Nanobody design against a pentapeptide repeat-containing protein

The target is a pentapeptide repeat-containing protein from Chloroflexota, or possibly one domain of it.

Target sequence: MHETDLRGADLNRAFLFNAYLRKADMRGADLYRTNLSEVDLRGTDLRGVDLREADLDKADLDGVKYNERTRWPQGLVHYFTRALLED

Starting nanobody, numbered sequentially along the chain: QVQLQESGGGLVQAGGSLRLSCAASGSLSKSAAMGWYRQAPGKQRELVAVIWLDGTVYADSVKGRFTISRDNAKNTVYLQMDSLRPEDTAVYYCNALGLGWDNPEYWGQGTQVTVSS

This is the structural model for those sequences.
């Protein structure tokens, strides 16, 4: 099993529909507005990745690594932070 | 299309337990954020719990009593409700956020939970 090394890759607006990226190392990659629908991202390292406005419909994110520098689509951030603001 | 179906509601005595289930059908991503909201008569709908990836968030009023969990293989989210109180009486709604670019939000039809003193 070999994990693809995509660290720092510029995939801005790329079309990766249904791609197999399981356990890839994507740290620091630019995935802004990338089509990632139906992509297998299980176990992928997404630390520092820019996923703003990316399409993750039906993507599998089980076991991904992420950190505070990972930029998620805004709707998802709002959904989860809305929960944190409940007081 | 995505449909969310709740089950497990009912009438229970204070101090008792219930387990709610919500099965997603259709094209909802197994990695979608899912959660539970509730609405008591005359009150606004309020968050109960949300689960996404390895993270969970609970309303303060249910911390330590309720546990959210998810079975990705069945695309099903659960809410274990222990130490129930009369103020937990509400319609409980399953909720999910799709991961498409427009982040569509889905709601179940609700299941009634009634806790008698």
């Amino acid at each position: 099993m070999h994990e693809t090394d995509l660290r720092g890759a510029d995939l801005n607006r790329a079309f990766l529909f249904n791609a197999y990226l399981r356990k890839a190392d994507m740290r620091g990659a630019d995935l802004y507005r990338t089509n990632l629908s139906e992509v297998d991202l299980r176990g992928t390292d997404l630390r520092g990745v820019d996923l703003r406005e990316a399409d993750l419909d039906k993507a599998d994110l089980d076991g991904v690594k992420y950190n505070e520098r990972t930029r998620w689509p805004q709707g998802l951030v709002h959904y989860f932070t809305r929960a944190l603001l409940e007081d | 299309q995505v449909q969310l179906q709740e089950s497990g509601g009912g009438l229970v005595q204070a101090g008792g337990s219930l387990r709610l289930s919500c099965a997603a059908s259709g094209s909802l991503s197994k990695s979608a954020a899912m959660g539970w909201y509730r609405q008591a008569p005359g009150k606004q709908r309020e968050l109960v719990a949300v689960i996404w990836l390895d993270g969970t968030v609970y309303a303060d009023s249910v911390k330590g009593r309720f546990t959210i969990s998810r079975d990705n293989a069945k695309n099903t989210v659960y809410l274990q409700m222990d130490s129930l109180r009369p103020e937990d009486t509400a319609v409980y709604y399953c909720n999910a956020l799709g991961l498409g670019w427009d982040n569509p939000e889905y709601w179940g039809q609700g299941t009634q939970v009634t806790v008698s003193s």

All structures and effects on binding described here are computer predictions, not measurements.

Trial 1 makes the edit D54E in the binder's CDR2, and predicted binding is essentially unchanged. Asp54 forms a hydrogen bond with the target's Tyr66. Glutamate keeps the negative charge but carries it one carbon farther out, and it only brushes that tyrosine. Since the hydrogen bond disappears at no apparent cost, it probably contributes little. The starting design remains the best design so far.

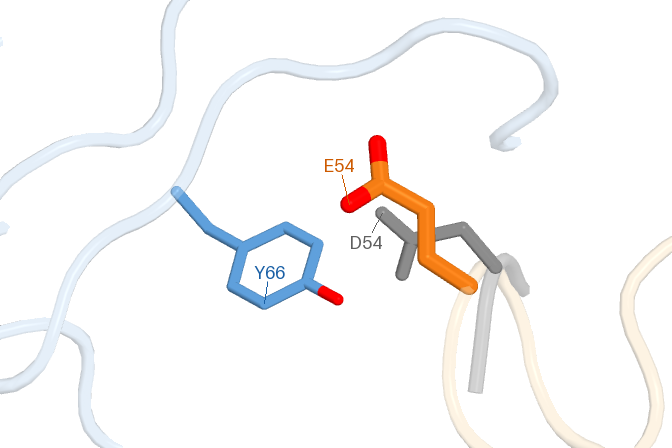
D54E beside the target's Tyr66, with the old side chain in gray, the new one in orange and target residues in blue. The close-ups each come from a single predicted structure, whose polar contacts are dashed; the text follows the consensus of the predictions, so the two can differ.

Trial 2, W52D in CDR2, is predicted to impair binding severely. The binder's Trp52 lies against a hydrophobic patch formed by the target's Trp72, Leu76 and Phe80. With aspartate in its place, the binder cannot be placed reliably on the target, so there are no new contacts to interpret. A small, charged side chain would leave much of the patch uncovered and would be costly to bury there, which likely explains the loss. Trp52 stays.

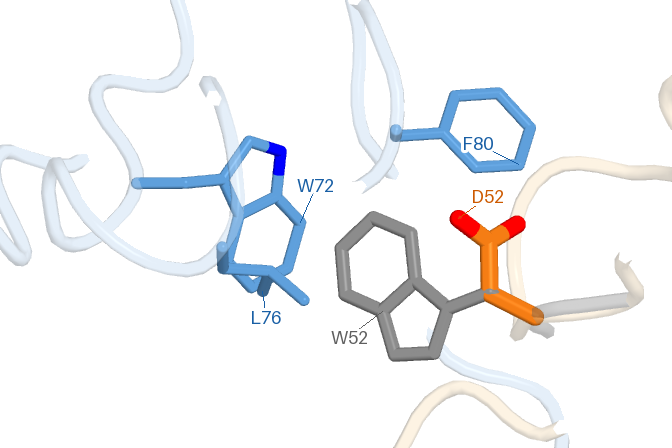
W52D, with the variant laid onto the earlier design's pose, beside the target's Trp72, Leu76 and Phe80.

In trial 3, the CDR2 edit V57A ranks about level with the best design so far. The binder's Val57 rests against Phe80 and Leu84 in the target's helical region, and alanine still reaches both. A small nonpolar side chain seems to be enough here, with valine's extra bulk adding little. The edit is not carried forward.

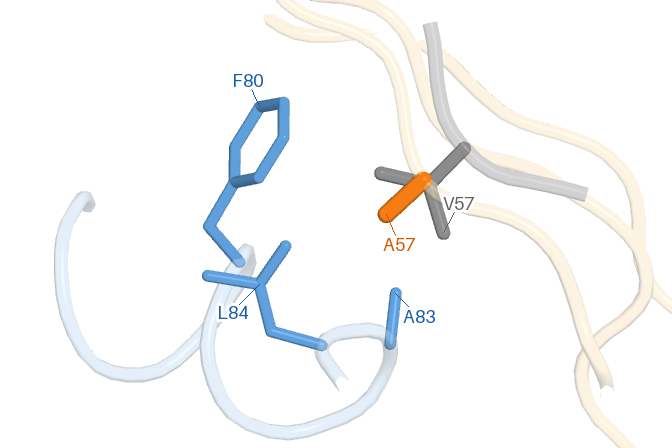
V57A with the target's Phe80, Ala83 and Leu84.

Trial 4 tests L97F in CDR3, which comes out behind in the prediction. The binder's Leu97 fits against the target's Leu76 and Tyr79, whereas the phenylalanine variant has no dependable binding geometry. Both side chains are hydrophobic, so the difference is probably one of shape: a broad, rigid ring may not fit the space that leucine occupies beside the helix. Leucine is retained.

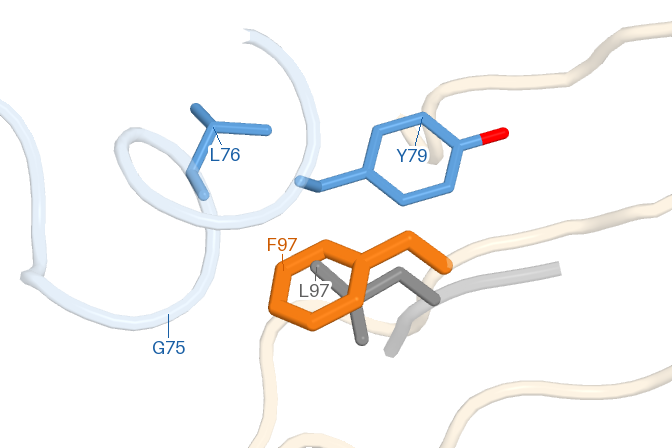
L97F with the target's Gly75, Leu76 and Tyr79.

Trial 5 returns to CDR2 with W52V, and the variant ranks far lower. The contacts that Trp52 makes with the target's Trp72, Leu76 and Phe80 give way to an uncertain placement of the whole binder. Valine is nonpolar, so the charge of aspartate cannot be the whole explanation for trial 2. Both replacements are small and lack a ring, which suggests that the patch needs a broad hydrophobic face to cover it. The edit is dropped.

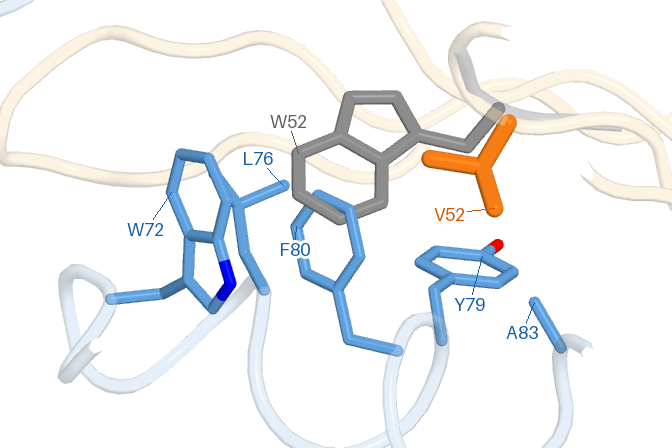
W52V with the target's Trp72, Leu76, Tyr79, Phe80 and Ala83.

The edit in trial 6 is G35S, at the end of CDR1, and it is predicted to impair binding. The binder's Gly35 makes only slight contact with the target's Tyr79, and the serine variant does not settle into a trustworthy pose. Glycine may be useful here for the room it leaves, since even a small polar side chain could crowd the tyrosine or the binder residues around it. That light contact alone does not establish the cause. Gly35 is kept.

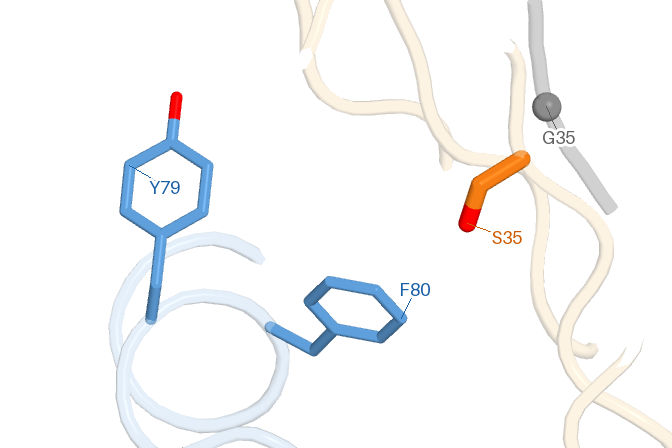
G35S with the target's Tyr79 and Phe80.

With G100V in CDR3, trial 7 comes out far behind in the prediction. The binder's Gly100 skims a target loop at Asp55, Leu56 and Asp57, and with valine the arrangement of the complex becomes uncertain. Valine branches right next to the backbone and restricts the conformations it can adopt, so it may distort this stretch of CDR3. Its nonpolar side chain also has little to offer the nearby aspartates. The starting design is still the best design so far.

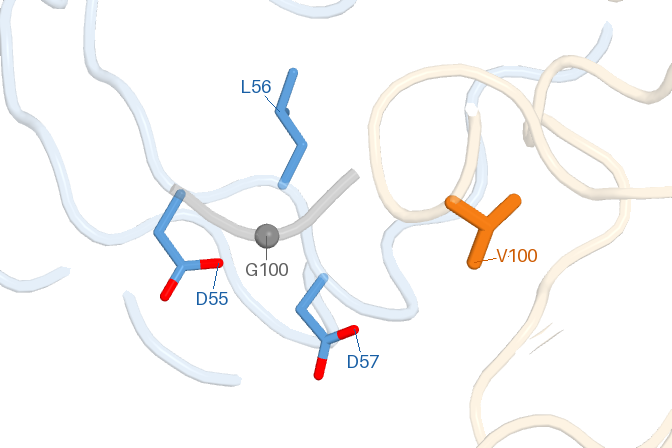
G100V, with the variant laid onto the earlier design's pose, beside the target's Asp55, Leu56 and Asp57.

Trial 8 introduces S29G in CDR1, which is predicted to improve binding. The binder's Ser29 forms a hydrogen bond with the backbone of the target's Ala59. Gly29 gives up that bond and only grazes the target's Lys58, but the binder's Ser31 now bonds to the Ala59 backbone instead. A plausible reading is that the more flexible glycine lets CDR1 settle against the target loop, with a neighboring serine taking over the polar contact. The S29G variant becomes the best design so far.

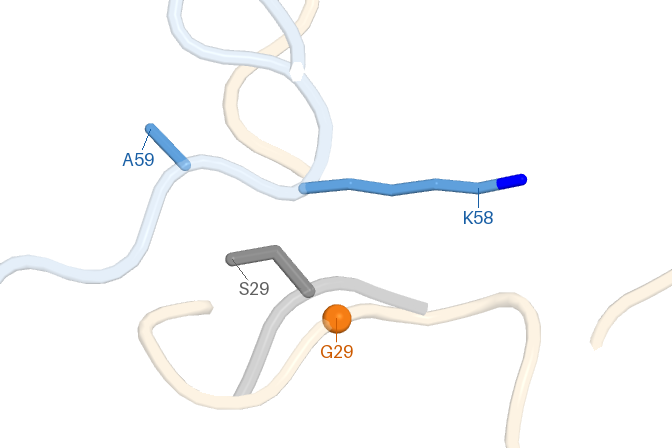
S29G with the target's Lys58 and Ala59.

Trial 9 repeats D54E, now in the design carrying Gly29, and again the prediction shows no real change. In this background the binder's Asp54 both hydrogen-bonds to the target's Tyr66 and lies against it, while Glu54 makes only marginal contact. Seeing the same result in two backgrounds strengthens the inference that this side chain's hold on Tyr66 matters little. Asp54 stays in place.

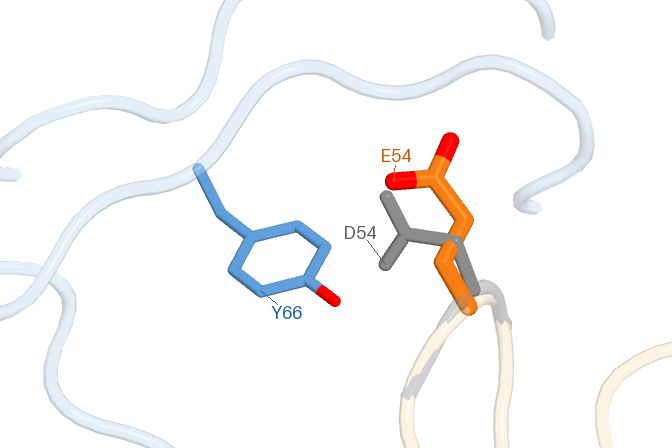
D54E in the Gly29 background, with the target's Tyr66.

In trial 10, G55M in CDR2 comes out ahead in the prediction. The binder's Gly55 has no side chain and hardly reaches the target's Tyr66, whereas methionine lies against that residue. Methionine is long, flexible and nonpolar, well suited to following the face of an aromatic ring. The gain probably comes from covering surface that glycine leaves exposed. The best design so far now carries S29G and G55M.

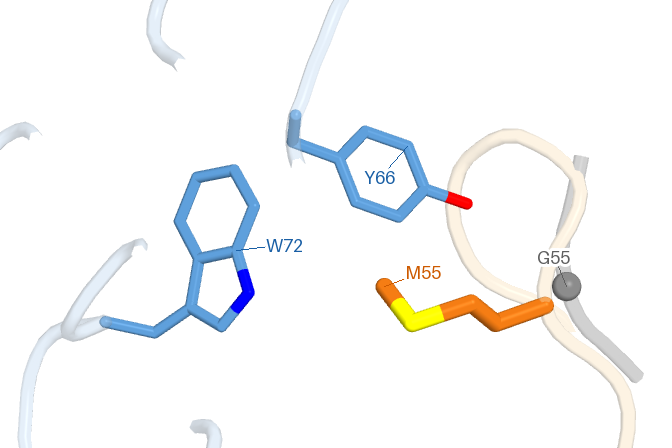
G55M with the target's Tyr66 and Trp72.

Trial 11 makes the edit N95V at the base of CDR3, and the design ranks much lower. The binder's Asn95 sits against the target's Tyr79 and forms a hydrogen bond with it. The valine variant yields no reliable pose. Valine is similar in size but cannot form a side-chain hydrogen bond, so it may leave the tyrosine's hydroxyl without a partner, and its branched shape may also fit poorly. Unlike the bond from position 54, this polar contact appears to matter. Asn95 is retained.

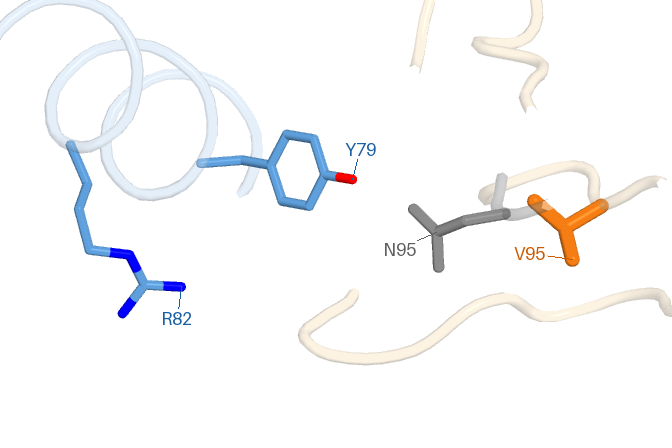
N95V with the target's Tyr79 and Arg82.

G100R, the edit in trial 12, leaves predicted binding about where it was. The binder's Gly100 lightly touches the target's Asp55 and Asp57, and arginine makes fuller contact with Asp57, though no salt bridge is seen. This CDR3 position can therefore hold a large side chain. Arginine is unbranched near the backbone and its positive charge suits an acidic loop, which may be why it is tolerated where valine is not. With no clear gain, the edit is left out.

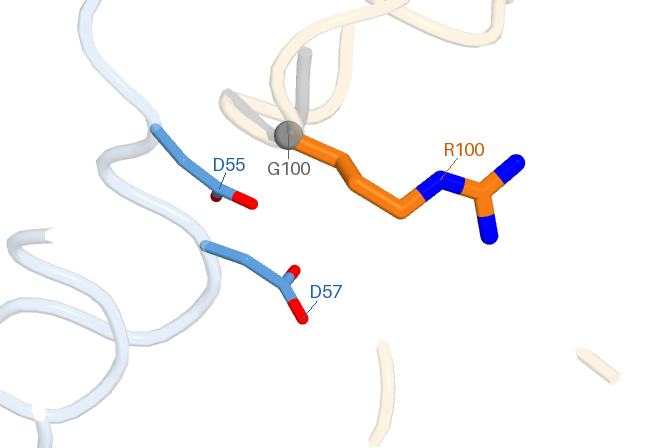
G100R with the target's Asp55 and Asp57.

Trial 13 shortens a CDR2 side chain with L53A, which is predicted to impair binding greatly. The binder's Leu53 nestles among the target's Leu61, Tyr66 and Trp72, while alanine keeps no consistent contact with the target. A hydrogen bond from the binder's framework residue Asn72 to the target's Asp62 is lost as well. Leucine thus seems to be a hydrophobic anchor that also holds nearby parts of the binder in position. The same shortening to alanine that is tolerated at position 57 is costly here, and Leu53 stays.

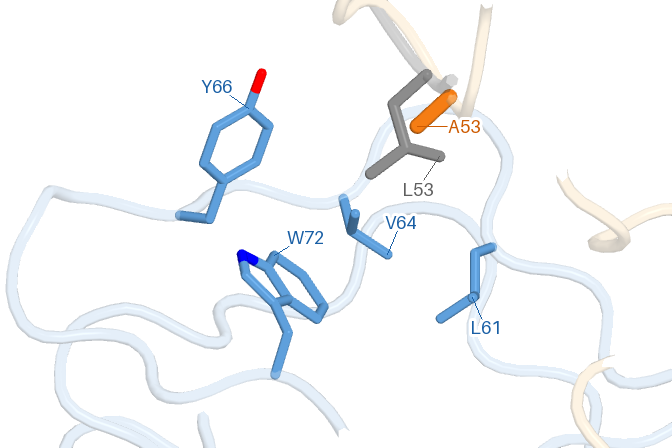
L53A with the target's Leu61, Val64, Tyr66 and Trp72.

In trial 14, the CDR3 edit G100Y ranks lower than the best design so far. Like arginine, tyrosine rests against the target's Asp57, where glycine only skims Asp55 and Asp57. The contacts therefore do not explain why the two large side chains fare differently. One possibility is that a rigid, uncharged ring adapts less well to this acidic loop than a flexible, positive chain does. The binder keeps Gly100.

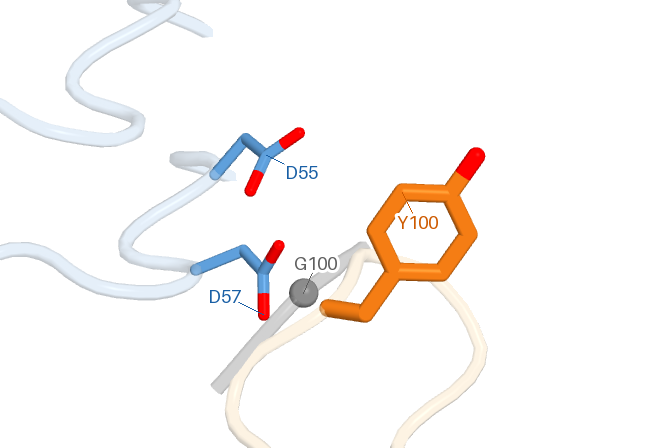
G100Y with the target's Asp55 and Asp57.

Trial 15 tests W52F in CDR2, and the variant comes out ahead in the prediction. Phenylalanine preserves the contacts that Trp52 makes with the target's Trp72, Leu76 and Phe80, and it also reaches Leu61. It supplies the flat hydrophobic face that aspartate and valine lack, and its more compact ring may seat better in the patch than tryptophan's. Taken together, the variants at this position point to a need for an aromatic ring that fits well. W52F joins S29G and G55M in the best design so far.

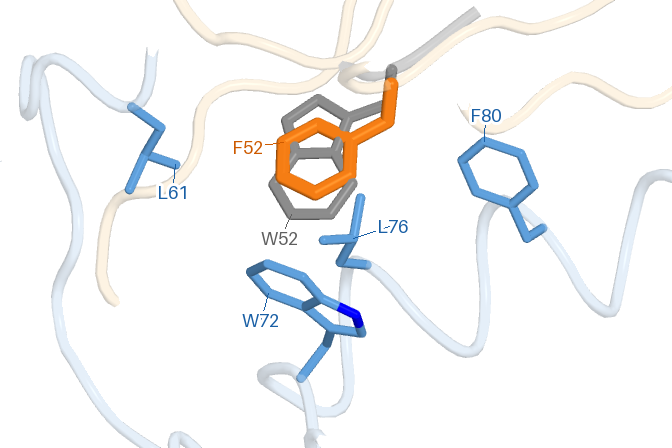
W52F with the target's Leu61, Trp72, Leu76 and Phe80.

For S27A in CDR1, trial 16 predicts no appreciable effect on binding. The binder's Ser27 makes only glancing contact with the target's Lys58, and so does alanine. The serine hydroxyl has no evident partner on the target, so removing it would be expected to change little. The edit is not adopted.

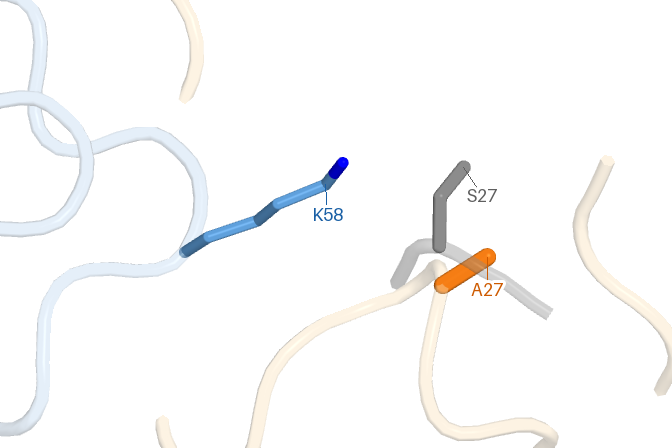
S27A with the target's Lys58.

Trial 17 places L99K in CDR3, and the result falls far behind in the prediction. The binder's Leu99 forms backbone-to-backbone hydrogen bonds with the target's Leu56 and Asp57, and its side chain lies against Leu56. Lysine loses these interactions and just grazes Asp57. Elsewhere, the binder's Met55 loses contact with the target's Trp72, and its Asn103 with the target's Gly75, while the backbone of binder Gly35 gains a hydrogen bond to target Tyr79. These scattered changes suggest that the binder shifts as a whole. Leucine's hydrophobic contact probably keeps the two backbones aligned, a job that a charged side chain does poorly even with aspartates nearby. Leu99 is kept.

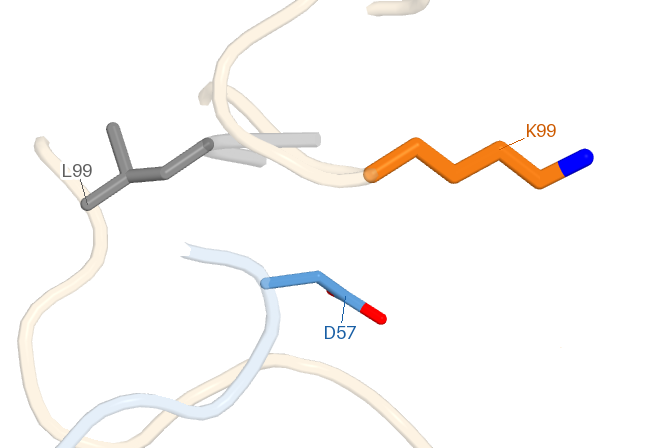
L99K, with the old binder laid onto the new pose, beside the target's Asp57.

In trial 18, K30R in CDR1 ranks about the same as the best design so far. The binder's Lys30 is only loosely in touch with the target's Asp60, and arginine comes no closer to a firm contact. The edit preserves the positive charge and creates no salt bridge, which is consistent with the neutral outcome. Lys30 stays.

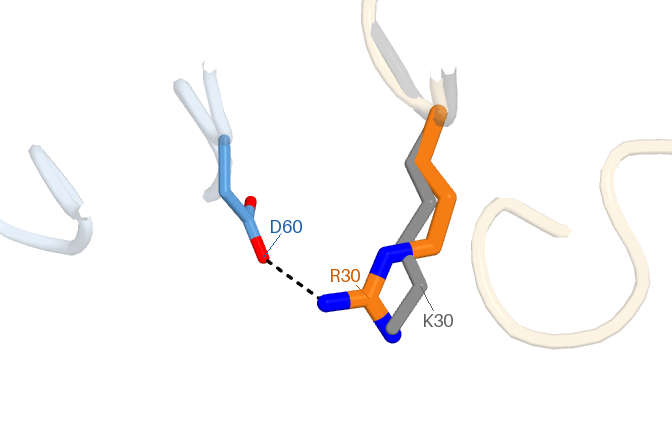
K30R with the target's Asp60.

The best design overall carries S29G, W52F and G55M. It ranks far higher than the starting design in predicted binding, and its modelled interface is moderately confident.

Final sequence: QVQLQESGGGLVQAGGSLRLSCAASGSLGKSAAMGWYRQAPGKQRELVAVIFLDMTVYADSVKGRFTISRDNAKNTVYLQMDSLRPEDTAVYYCNALGLGWDNPEYWGQGTQVTVSS

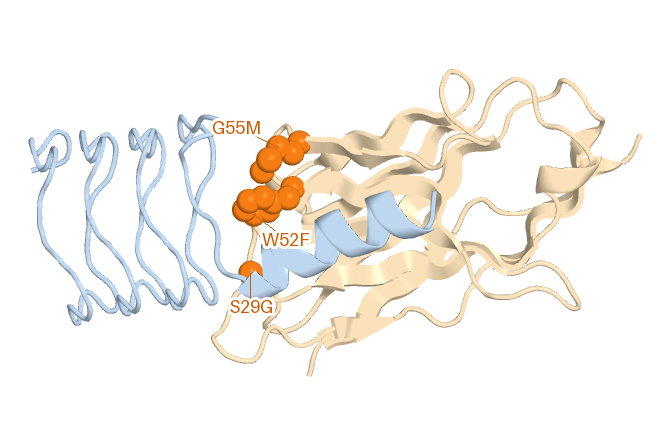
The whole final complex, with the target in pale blue, the binder in pale orange and the side chains that differ from the start as orange spheres.

Against this target, the predictions favor a binder whose CDR2 covers the hydrophobic surface formed by the target's Leu61, Val64, Tyr66, Trp72, Leu76 and Phe80. Binder position 52 does best with an aromatic ring, phenylalanine more so than tryptophan, and position 53 needs a substantial aliphatic side chain such as leucine. Methionine at 55 extends the coverage, reaching the target's Tyr66, Trp72 and Phe80 in the final model.

Around the target's Tyr79, the predictions favor a hydrogen-bonding asparagine at binder position 95, leucine at 97 and glycine at 35. Along the target's loop from Asp55 to Leu61, they favor leucine at binder position 99 with its backbone pairing intact, glycine or arginine at 100, and glycine at 29, with Ser31 bonding to the target's backbone. The final model also shows the target's Arg82 forming a salt bridge with the binder's Glu105 and a hydrogen bond with its Tyr37, and it puts the binder's Asp60 close to the like-charged target Asp87, but no trial tests these positions.

The changes to avoid, according to the predictions, are small side chains at binder positions 52 and 53, serine at 35, valine at 95, phenylalanine at 97, lysine at 99, and valine or tyrosine at 100. Positions 27, 30, 54 and 57 accept the conservative edits tried, with no clear predicted gain or loss.